# Redesigning a minibinder against bacterial dihydrofolate reductase

This site on bacterial dihydrofolate reductase posed a mixed chemical problem: hydrophobic patches lay among lysines, arginines and loops with exposed backbone. A binder had to cover the nonpolar surface while leaving the polar groups with partners or access to water. All structures and effects described here came from calculation, and none was measured in an experiment.

Target sequence: MISIVVATSLNWVIGHQGKTPWRLPSDIKRFKELTTGGTVIMGRKTYESLPPRFRPLPDRLNIVLTRSTLWQPDNDEVVACASWDEAKHLVDGDEKVFVMGGVEIYALALADPEVKKIHLTVVMVECQGDTFLLPIDRRLWSLEYSEPPQKSAGDEYLSRYEVRYR

Starting minibinder, 88 residues: MSILERLREKMEEAKKEKDKEGRNEIMKEIIKILEGAEEISSEMQKLVVDFYQELYDDDDDDDDDDYDNFHFNFNSDDFYEIFDDDFQ

A model of the two together, with the target as the first chain:
Amino acid sequence: MISIVVATSLNWVIGHQGKTPWRLPSDIKRFKELTTGGTVIMGRKTYESLPPRFRPLPDRLNIVLTRSTLWQPDNDEVVACASWDEAKHLVDGDEKVFVMGGVEIYALALADPEVKKIHLTVVMVECQGDTFLLPIDRRLWSLEYSEPPQKSAGDEYLSRYEVRYR
Amino acid sequence: MSILERLREKMEEAKKEKDKEGRNEIMKEIIKILEGAEEISSEMQKLVVDFYQELYDDDDDDDDDDYDNFHFNFNSDDFYEIFDDDFQ
């Protein structure tokens, strides 16, 4: 099953000038716990933005979408795919597959009706940003699980974790 | 004017806008149109996919046209703190 993992502001911002416009260590911890032992799908420039010590992300298969025939990952454990469809075929039948961005990969996943689950962290702020998630239609994406808004130690803002399916 | 026509018009405005701040303001308008829709149809989703692909293709500050020309990072200090436990 392919799921999306994303944190977004109340006004659908996911990034500003190459960074999240918030600090949410609790969301990073949840991302790690959710995706450990599974597979993560991301775009090549998102992969290259990972700190070198954690490129690839440990304890999970890293699939990187790239249009470049010349690009080679710096680690043999990373799988490069030329398209979304190639990545889908590679993970067919796998139980724990997560799309972790960036914006173009999120758009591809949201447009694919076979992507049926989203792990959504709603950061309870409206913020300035230059990168936006396609707004989630809550009438199409039914609520499976929700936590009350929380602000854990180190978090900059209140956030609400939701799991939705369609 | 239909939602699809409004989206196409704004997306064309955004692709023509060379000033990054001006383009971001148009992006906010696109998001408002999508947020206000009764549903986000398959046609609207395809428009968004095509739009992000075309927007990246017109961005020539990077000599490498690839997925996620605008990349998105976790906060580095928090990332190290959370993921460092995997290497101990």

In the starting model, binder helices 2 and 3 lay against the target around Ala107 and Phe132 to Pro135. A long, acidic binder loop ran past target Arg44 and Lys45, and helix 4 covered a patch that included target Ile28, Phe31 and Phe54. This design was the first lead. All changes below were made in the binder.

## Variant 1: Phe79→Ile/Phe83→Trp

In helix 4, Phe79 lay against target Leu50, Pro51, Phe54 and Leu57, while Phe83 touched target Ile28, Phe31, Lys32, Phe54, Leu57 and Pro58. Predicted binding was essentially unchanged, and the starting design remained the lead.

Ile79 kept only target Pro51 and Phe54. Trp83 retained its predecessor's partners and added a hydrogen bond from its backbone to target Lys32. The patch seemed to accept different hydrophobic shapes, although opposing effects could have cancelled.

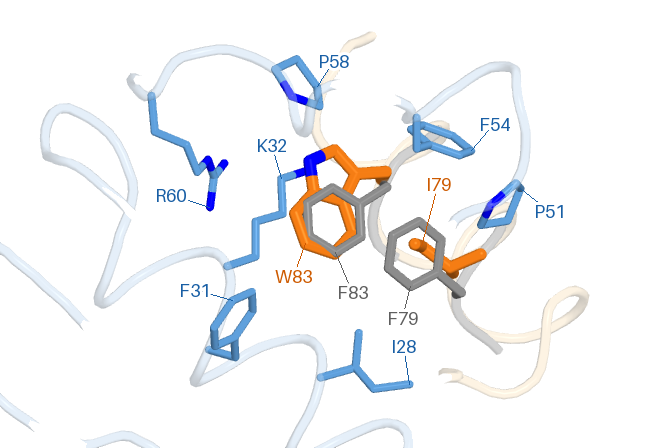
Phe79→Ile/Phe83→Trp near target Ile28, Phe31, Lys32, Pro51 and Phe54, with old side chains in gray, new ones in orange and target residues in blue. These views use one predicted model apiece and draw its polar contacts as dashes; the text follows the consensus of the predictions, so the two can differ.

## Variant 2: Val49→Ala/Tyr80→Met

Val49 in helix 3 touched target Ala107 and Leu108, and Tyr80 in helix 4 rested on target Pro51, Arg53 and Phe54. The calculation favored the pair, which became the current lead.

Ala49 kept target Ala107, and Met80 kept target Pro51 and Phe54. Elsewhere, binder Asn24 and Ile40 gained hydrogen bonds to target Gly129 and Asp137, respectively. Slimmer side chains may have let the helices settle better, but neither change was tested alone.

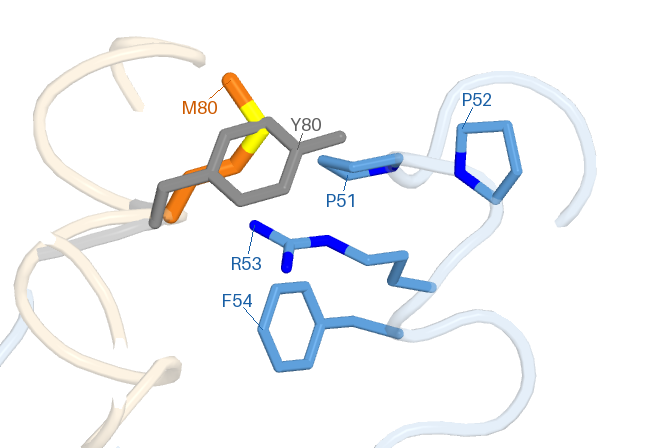
Tyr80→Met beside target Pro51, Pro52, Arg53 and Phe54.

## Variant 3: Tyr67→Phe/Phe70→Pro/His71→Gly

In the long loop, Tyr67 contacted target Leu65 to Arg67, Glu104 and Ile105, and shared a backbone hydrogen bond with target Lys45. Phe70 only grazed the target, while His71 met target Thr46 and Thr131. The changes were predicted to be tolerated, without benefit, and were not kept.

Phe67 and Gly71 made only marginal contact and Pro70 had no stable partner, while binder Phe74 gained target Leu50. The contacts did not explain why these losses cost so little.

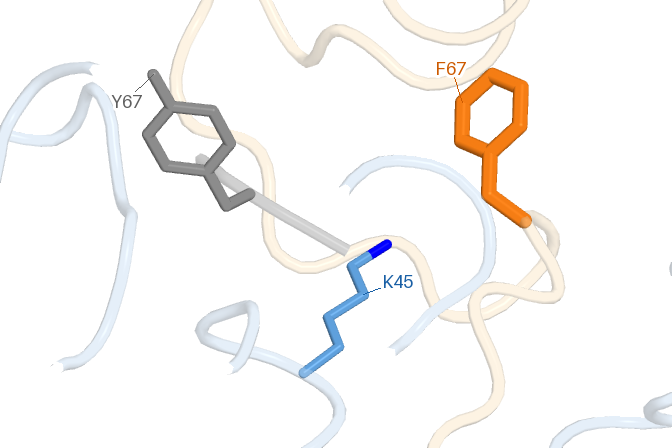
Tyr67→Phe near target Lys45, with the old binder superimposed on the new pose.

## Variant 4: Asp66→Glu/Phe83→Trp

Loop residue Asp66 formed a salt bridge with target Arg44 and hydrogen bonds with target Thr66 and Arg67. Phe83 occupied the patch around target Phe31. The calculation showed no real preference, so the current lead stood.

The longer Glu66 lost the salt bridge but hydrogen-bonded to target Thr66 and the backbone of Arg67 and Ser68. Trp83 reached the same residues as phenylalanine, suggesting that the larger ring had little more to cover.

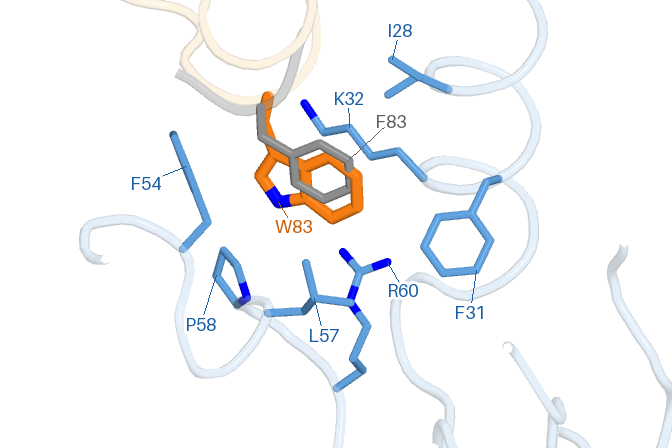
Phe83→Trp among target Ile28, Phe31, Lys32, Phe54, Leu57, Pro58 and Arg60.

## Variant 5: Asp57→Glu/Asp78→Leu

Both aspartates made salt bridges: loop residue Asp57 with target Arg67, and Asp78 in helix 4 with target Arg23. Asp78 also touched target Pro25. Predicted binding stayed level, and neither change was carried forward.

Glu57 found no lasting contact, whereas Leu78 lay against target Arg23, Leu24, Pro25 and Ile28. The added nonpolar contact may have made up for the lost charge pairing.

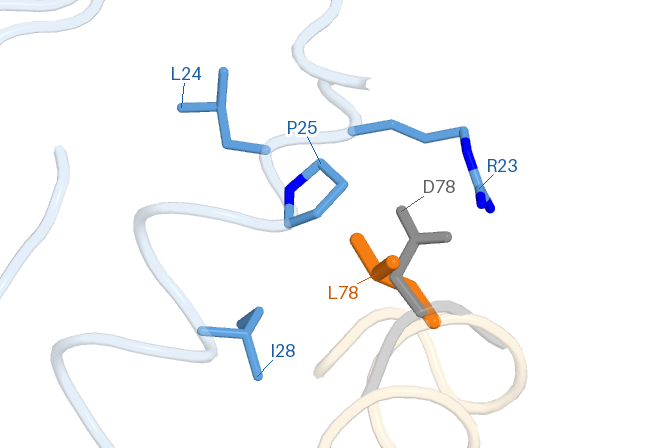
Asp78→Leu beside target Arg23, Leu24, Pro25 and Ile28.

## Variant 6: Tyr52→Phe

Tyr52 in helix 3 sat against target Val103 and Ala107 and hydrogen-bonded to the backbone of target Phe132. Removing its hydroxyl was predicted to be severely damaging, and the variant was dropped.

The binder could no longer be placed reliably, so new contacts could not be assigned. Because phenylalanine preserved the ring, the likeliest cause was loss of the hydrogen bond, which may have fixed the position of helix 3 on the target.

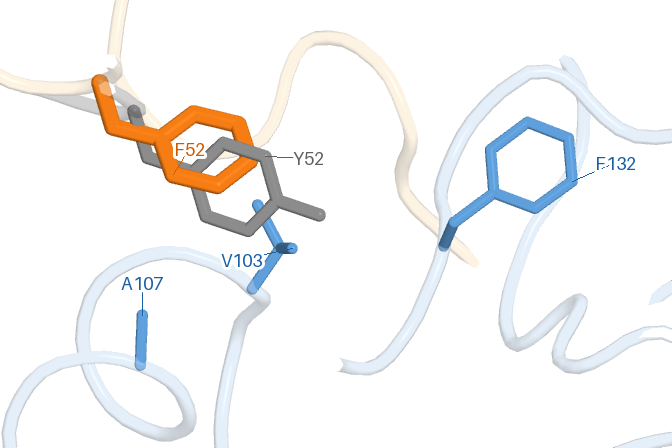
Tyr52→Phe near target Val103, Ala107 and Phe132, with the variant superimposed on the earlier design's pose.

## Variant 7: Glu38→Val

Glu38, in the loop after helix 2, used its backbone to hydrogen-bond with target Arg139. The change was neutral in the calculation and was not adopted.

Val38 made the same bond. As the contact ran through the main chain, the acidic side chain was probably dispensable, even close to an arginine.

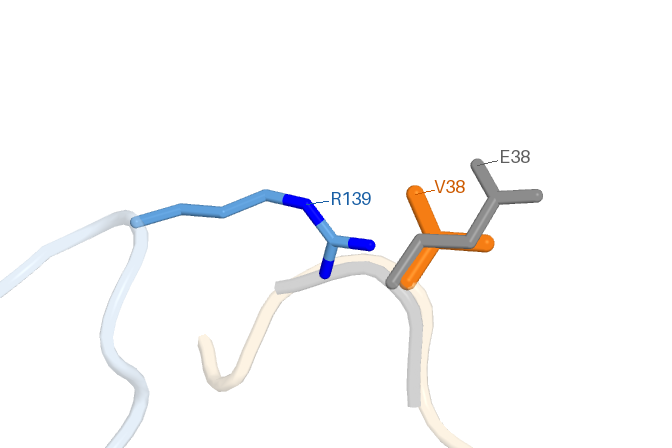
Glu38→Val beside target Arg139.

## Variant 8: Tyr52→Arg/Tyr56→Gln

Tyr52 linked helix 3 to target Val103, Ala107 and the Phe132 backbone, and Tyr56 in the following loop also touched target Val103. The result was a large predicted loss, leaving the current lead in place.

No trustworthy bound arrangement emerged. Arginine can donate hydrogen bonds, but its flexible, charged chain was probably a poor substitute for a rigid phenol on this nonpolar surface. That reading agreed with variant 6, although Gln56 may have contributed.

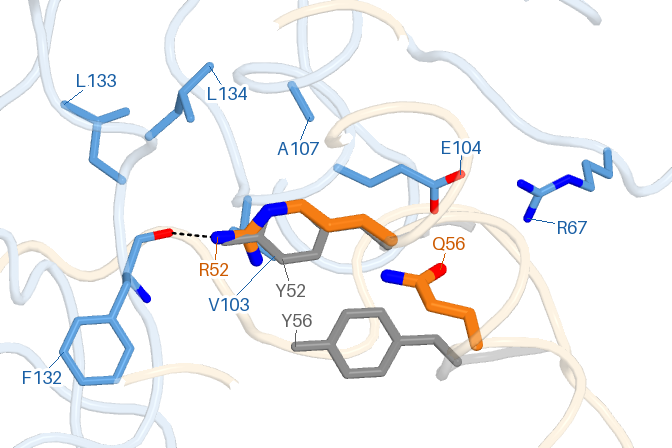
Tyr52→Arg/Tyr56→Gln near target Arg67, Val103, Glu104, Ala107 and Phe132 to Leu134.

## Variant 9: Asp78→Trp

This change put a large aromatic group in place of the helix 4 aspartate that paired with target Arg23 and touched Pro25. Predicted binding was neither stronger nor weaker to any clear degree, and Asp78 stayed.

Like leucine earlier, Trp78 covered target Arg23 to Pro25 and Ile28, while binder Asn75 lost contact with target Arg23. Hydrophobic packing and a salt bridge appeared roughly interchangeable here.

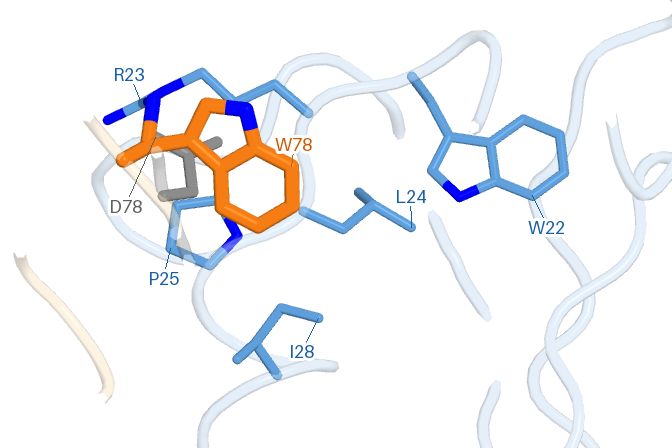
Asp78→Trp alongside target Trp22, Arg23, Leu24, Pro25 and Ile28.

## Variant 10: Leu34→Phe

Leu34 in helix 2 rested on target Leu134 and Pro135. Phenylalanine was predicted to improve binding, and this variant became the current lead.

Phe34 had the same partners, but its broad ring plausibly covered them more fully. Other contacts shifted too: binder Tyr52 gained target Glu104, while binder Glu35 and Gln45 lost some contact. The predicted gain belonged to this single change, whatever the exact mechanism.

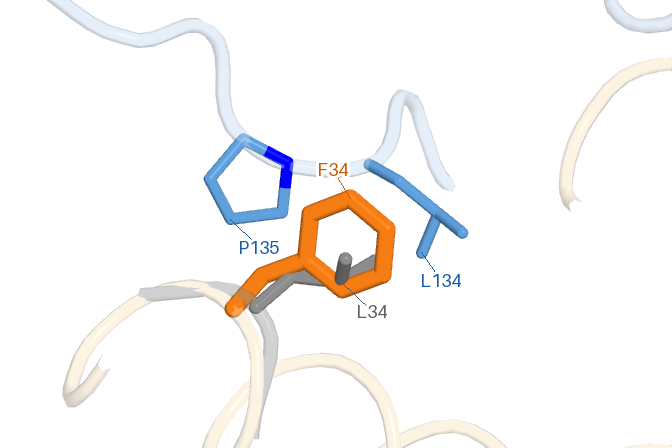
Leu34→Phe against target Leu134 and Pro135.

## Variant 11: Asp86→Met

Asp86, at the end of helix 4, only brushed target Lys32 in the current lead. Replacing it made no appreciable difference to predicted binding, so the aspartate was retained.

Met86 made no persistent contact. The position probably lay too near the rim for a hydrophobic side chain to become buried.

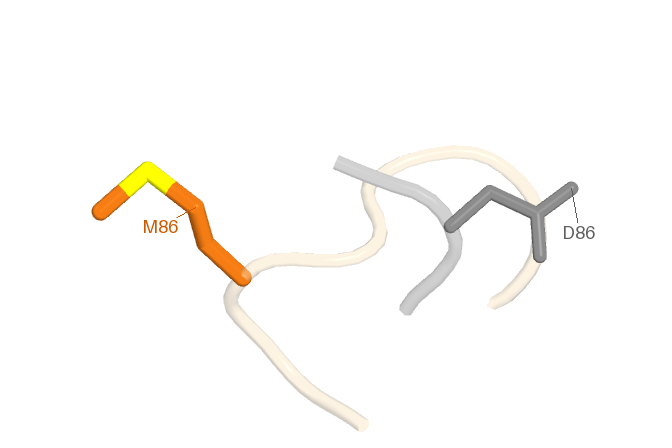
Asp86→Met, with the old binder superimposed on the new pose and no target residue near enough to draw.

## Variant 12: Lys46→Pro/Ala49→Leu

In helix 3, Lys46 skimmed target Ala111, and Ala49 now touched target Ala107 and Leu108. Predicted binding was much weaker, and both changes were discarded.

Pro46 had no regular partner, Leu49 met target Leu110 and Leu134 instead, and binder Tyr52 lost target Glu104. Proline lacks the amide hydrogen that holds a helix together and may have distorted it, while leucine may have crowded the interface. The two effects could not be separated.

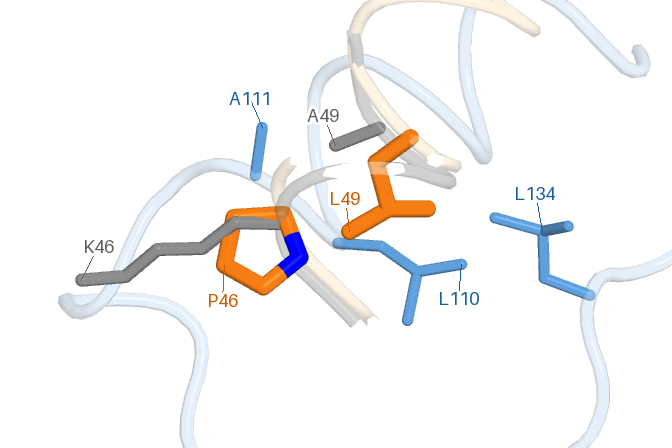
Lys46→Pro/Ala49→Leu near target Leu110, Ala111 and Leu134, with the old binder superimposed on the new pose.

## Variant 13: Glu38→Pro/Asp58→Glu

Both positions lay in loops. Glu38 held its backbone hydrogen bond to target Arg139, and Asp58 had no consistent target contact. The pair was predicted to be advantageous and was carried into the current lead.

Pro38 preserved the bond and Glu58 remained unengaged, so the contacts offered no explanation. Proline might have stiffened the loop in a suitable shape, as valine would not, but a contribution from Glu58 could not be excluded.

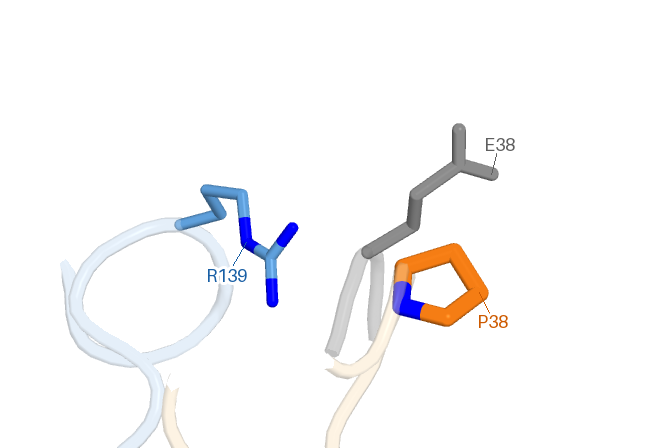
Glu38→Pro beside target Arg139.

## Variant 14: Phe79→Tyr

Phe79 in helix 4 nestled against target Pro51, Phe54 and Leu57. Adding a hydroxyl was disfavored by the calculation, and phenylalanine was kept.

Tyr79 touched the same residues without gaining a hydrogen bond to the target. The likely cost was removing a polar group from water without supplying a partner, which also fitted the tolerance of nonpolar isoleucine in variant 1.

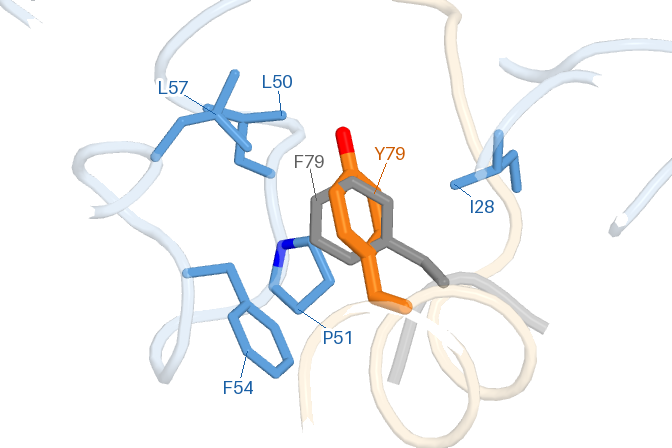
Phe79→Tyr among target Ile28, Leu50, Pro51, Phe54 and Leu57.

## Variant 15: Val48→Ala/Asp65→Asn/Ile82→Val

Val48 in helix 3 touched target Leu134, and loop residue Asp65 grazed target Lys45. Ile82 in helix 4 contacted target Pro25, Ile28 and Lys29, with a backbone hydrogen bond to Lys32. Together the changes gave a predicted gain, and the variant became the current lead.

Ala48 and Asn65 made only faint contacts. Val82 kept the earlier partners and also pressed against target Lys32, while binder Tyr52 gained target Leu134. Trimming side chains may have allowed a closer fit, though no single change could be credited.

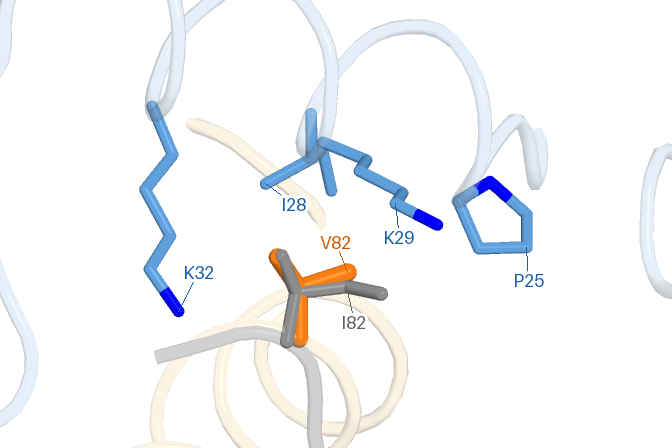
Ile82→Val beside target Pro25, Ile28, Lys29 and Lys32.

## Variant 16: Phe74→Gln/Asn75→Ser

In the loop before helix 4, Phe74 lay on target Ile28 and Phe31, and Asn75 hydrogen-bonded to target Thr20 and the Trp22 backbone. The pair was predicted to impair binding and was not retained.

Gln74 and Ser75 scarcely reached the target, and binder Tyr67 and Asp68 lost hydrogen bonds farther back along the loop. Loss of aromatic packing, the shorter reach of serine, or both probably loosened this segment.

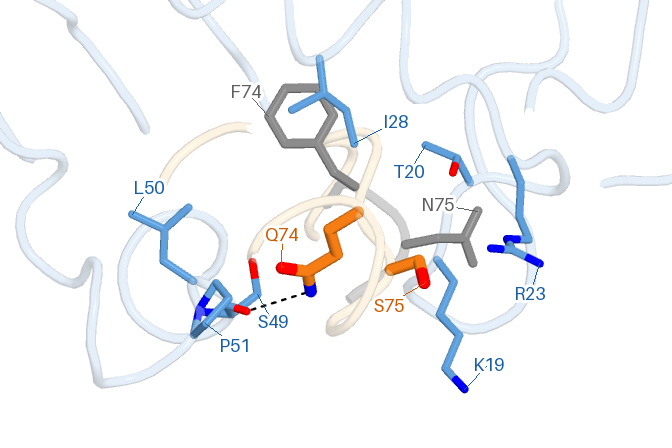
Phe74→Gln/Asn75→Ser near target Lys19, Thr20, Arg23, Ile28 and Ser49 to Pro51.

## The final design

Variant 15 was the best design overall, carrying Leu34→Phe/Glu38→Pro/Val48→Ala/Val49→Ala/Asp58→Glu/Asp65→Asn/Tyr80→Met/Ile82→Val. Its predicted binding was far stronger than that of the starting design, and its interface was modelled with confidence.

Final sequence: MSILERLREKMEEAKKEKDKEGRNEIMKEIIKIFEGAPEISSEMQKLAADFYQELYDEDDDDDDNDYDNFHFNFNSDDFMEVFDDDFQ

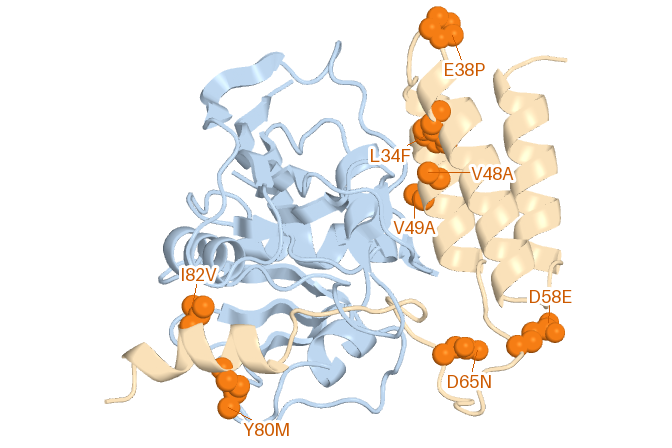
The final complex, with the target in pale blue, the binder in pale orange and side chains that differ from the start as orange spheres.

## What the predictions favored

On the target surface around Ala107 and Phe132 to Pro135, the predictions favored tyrosine at binder position 52, with its hydroxyl reaching the target backbone, and phenylalanine over leucine at 34. Alanines at binder positions 48 and 49 and proline at 38 belonged to favored combinations, without individual evidence.

The target patch around Ile28, Phe31 and Phe54 was best served by nonpolar binder residues: phenylalanine at 74, 79 and 83, with Met80 and Val82 also arriving in favored combinations. Between these regions, the final model paired binder Asp62, Asp64 and Asp66 with target Arg44 or Lys45, and used binder Asp68 and Asn75 for hydrogen bonds, although none was shown to be individually essential. Extra hydrophobic bulk at binder positions 78, 83 and 86 brought no evident benefit.

The calculations argued against replacing binder Tyr52 and against adding an unpartnered hydroxyl at 79. They also disfavored combining a helical proline at 46 with a bulkier residue at 49, or a polar residue at 74 with a shorter one at 75.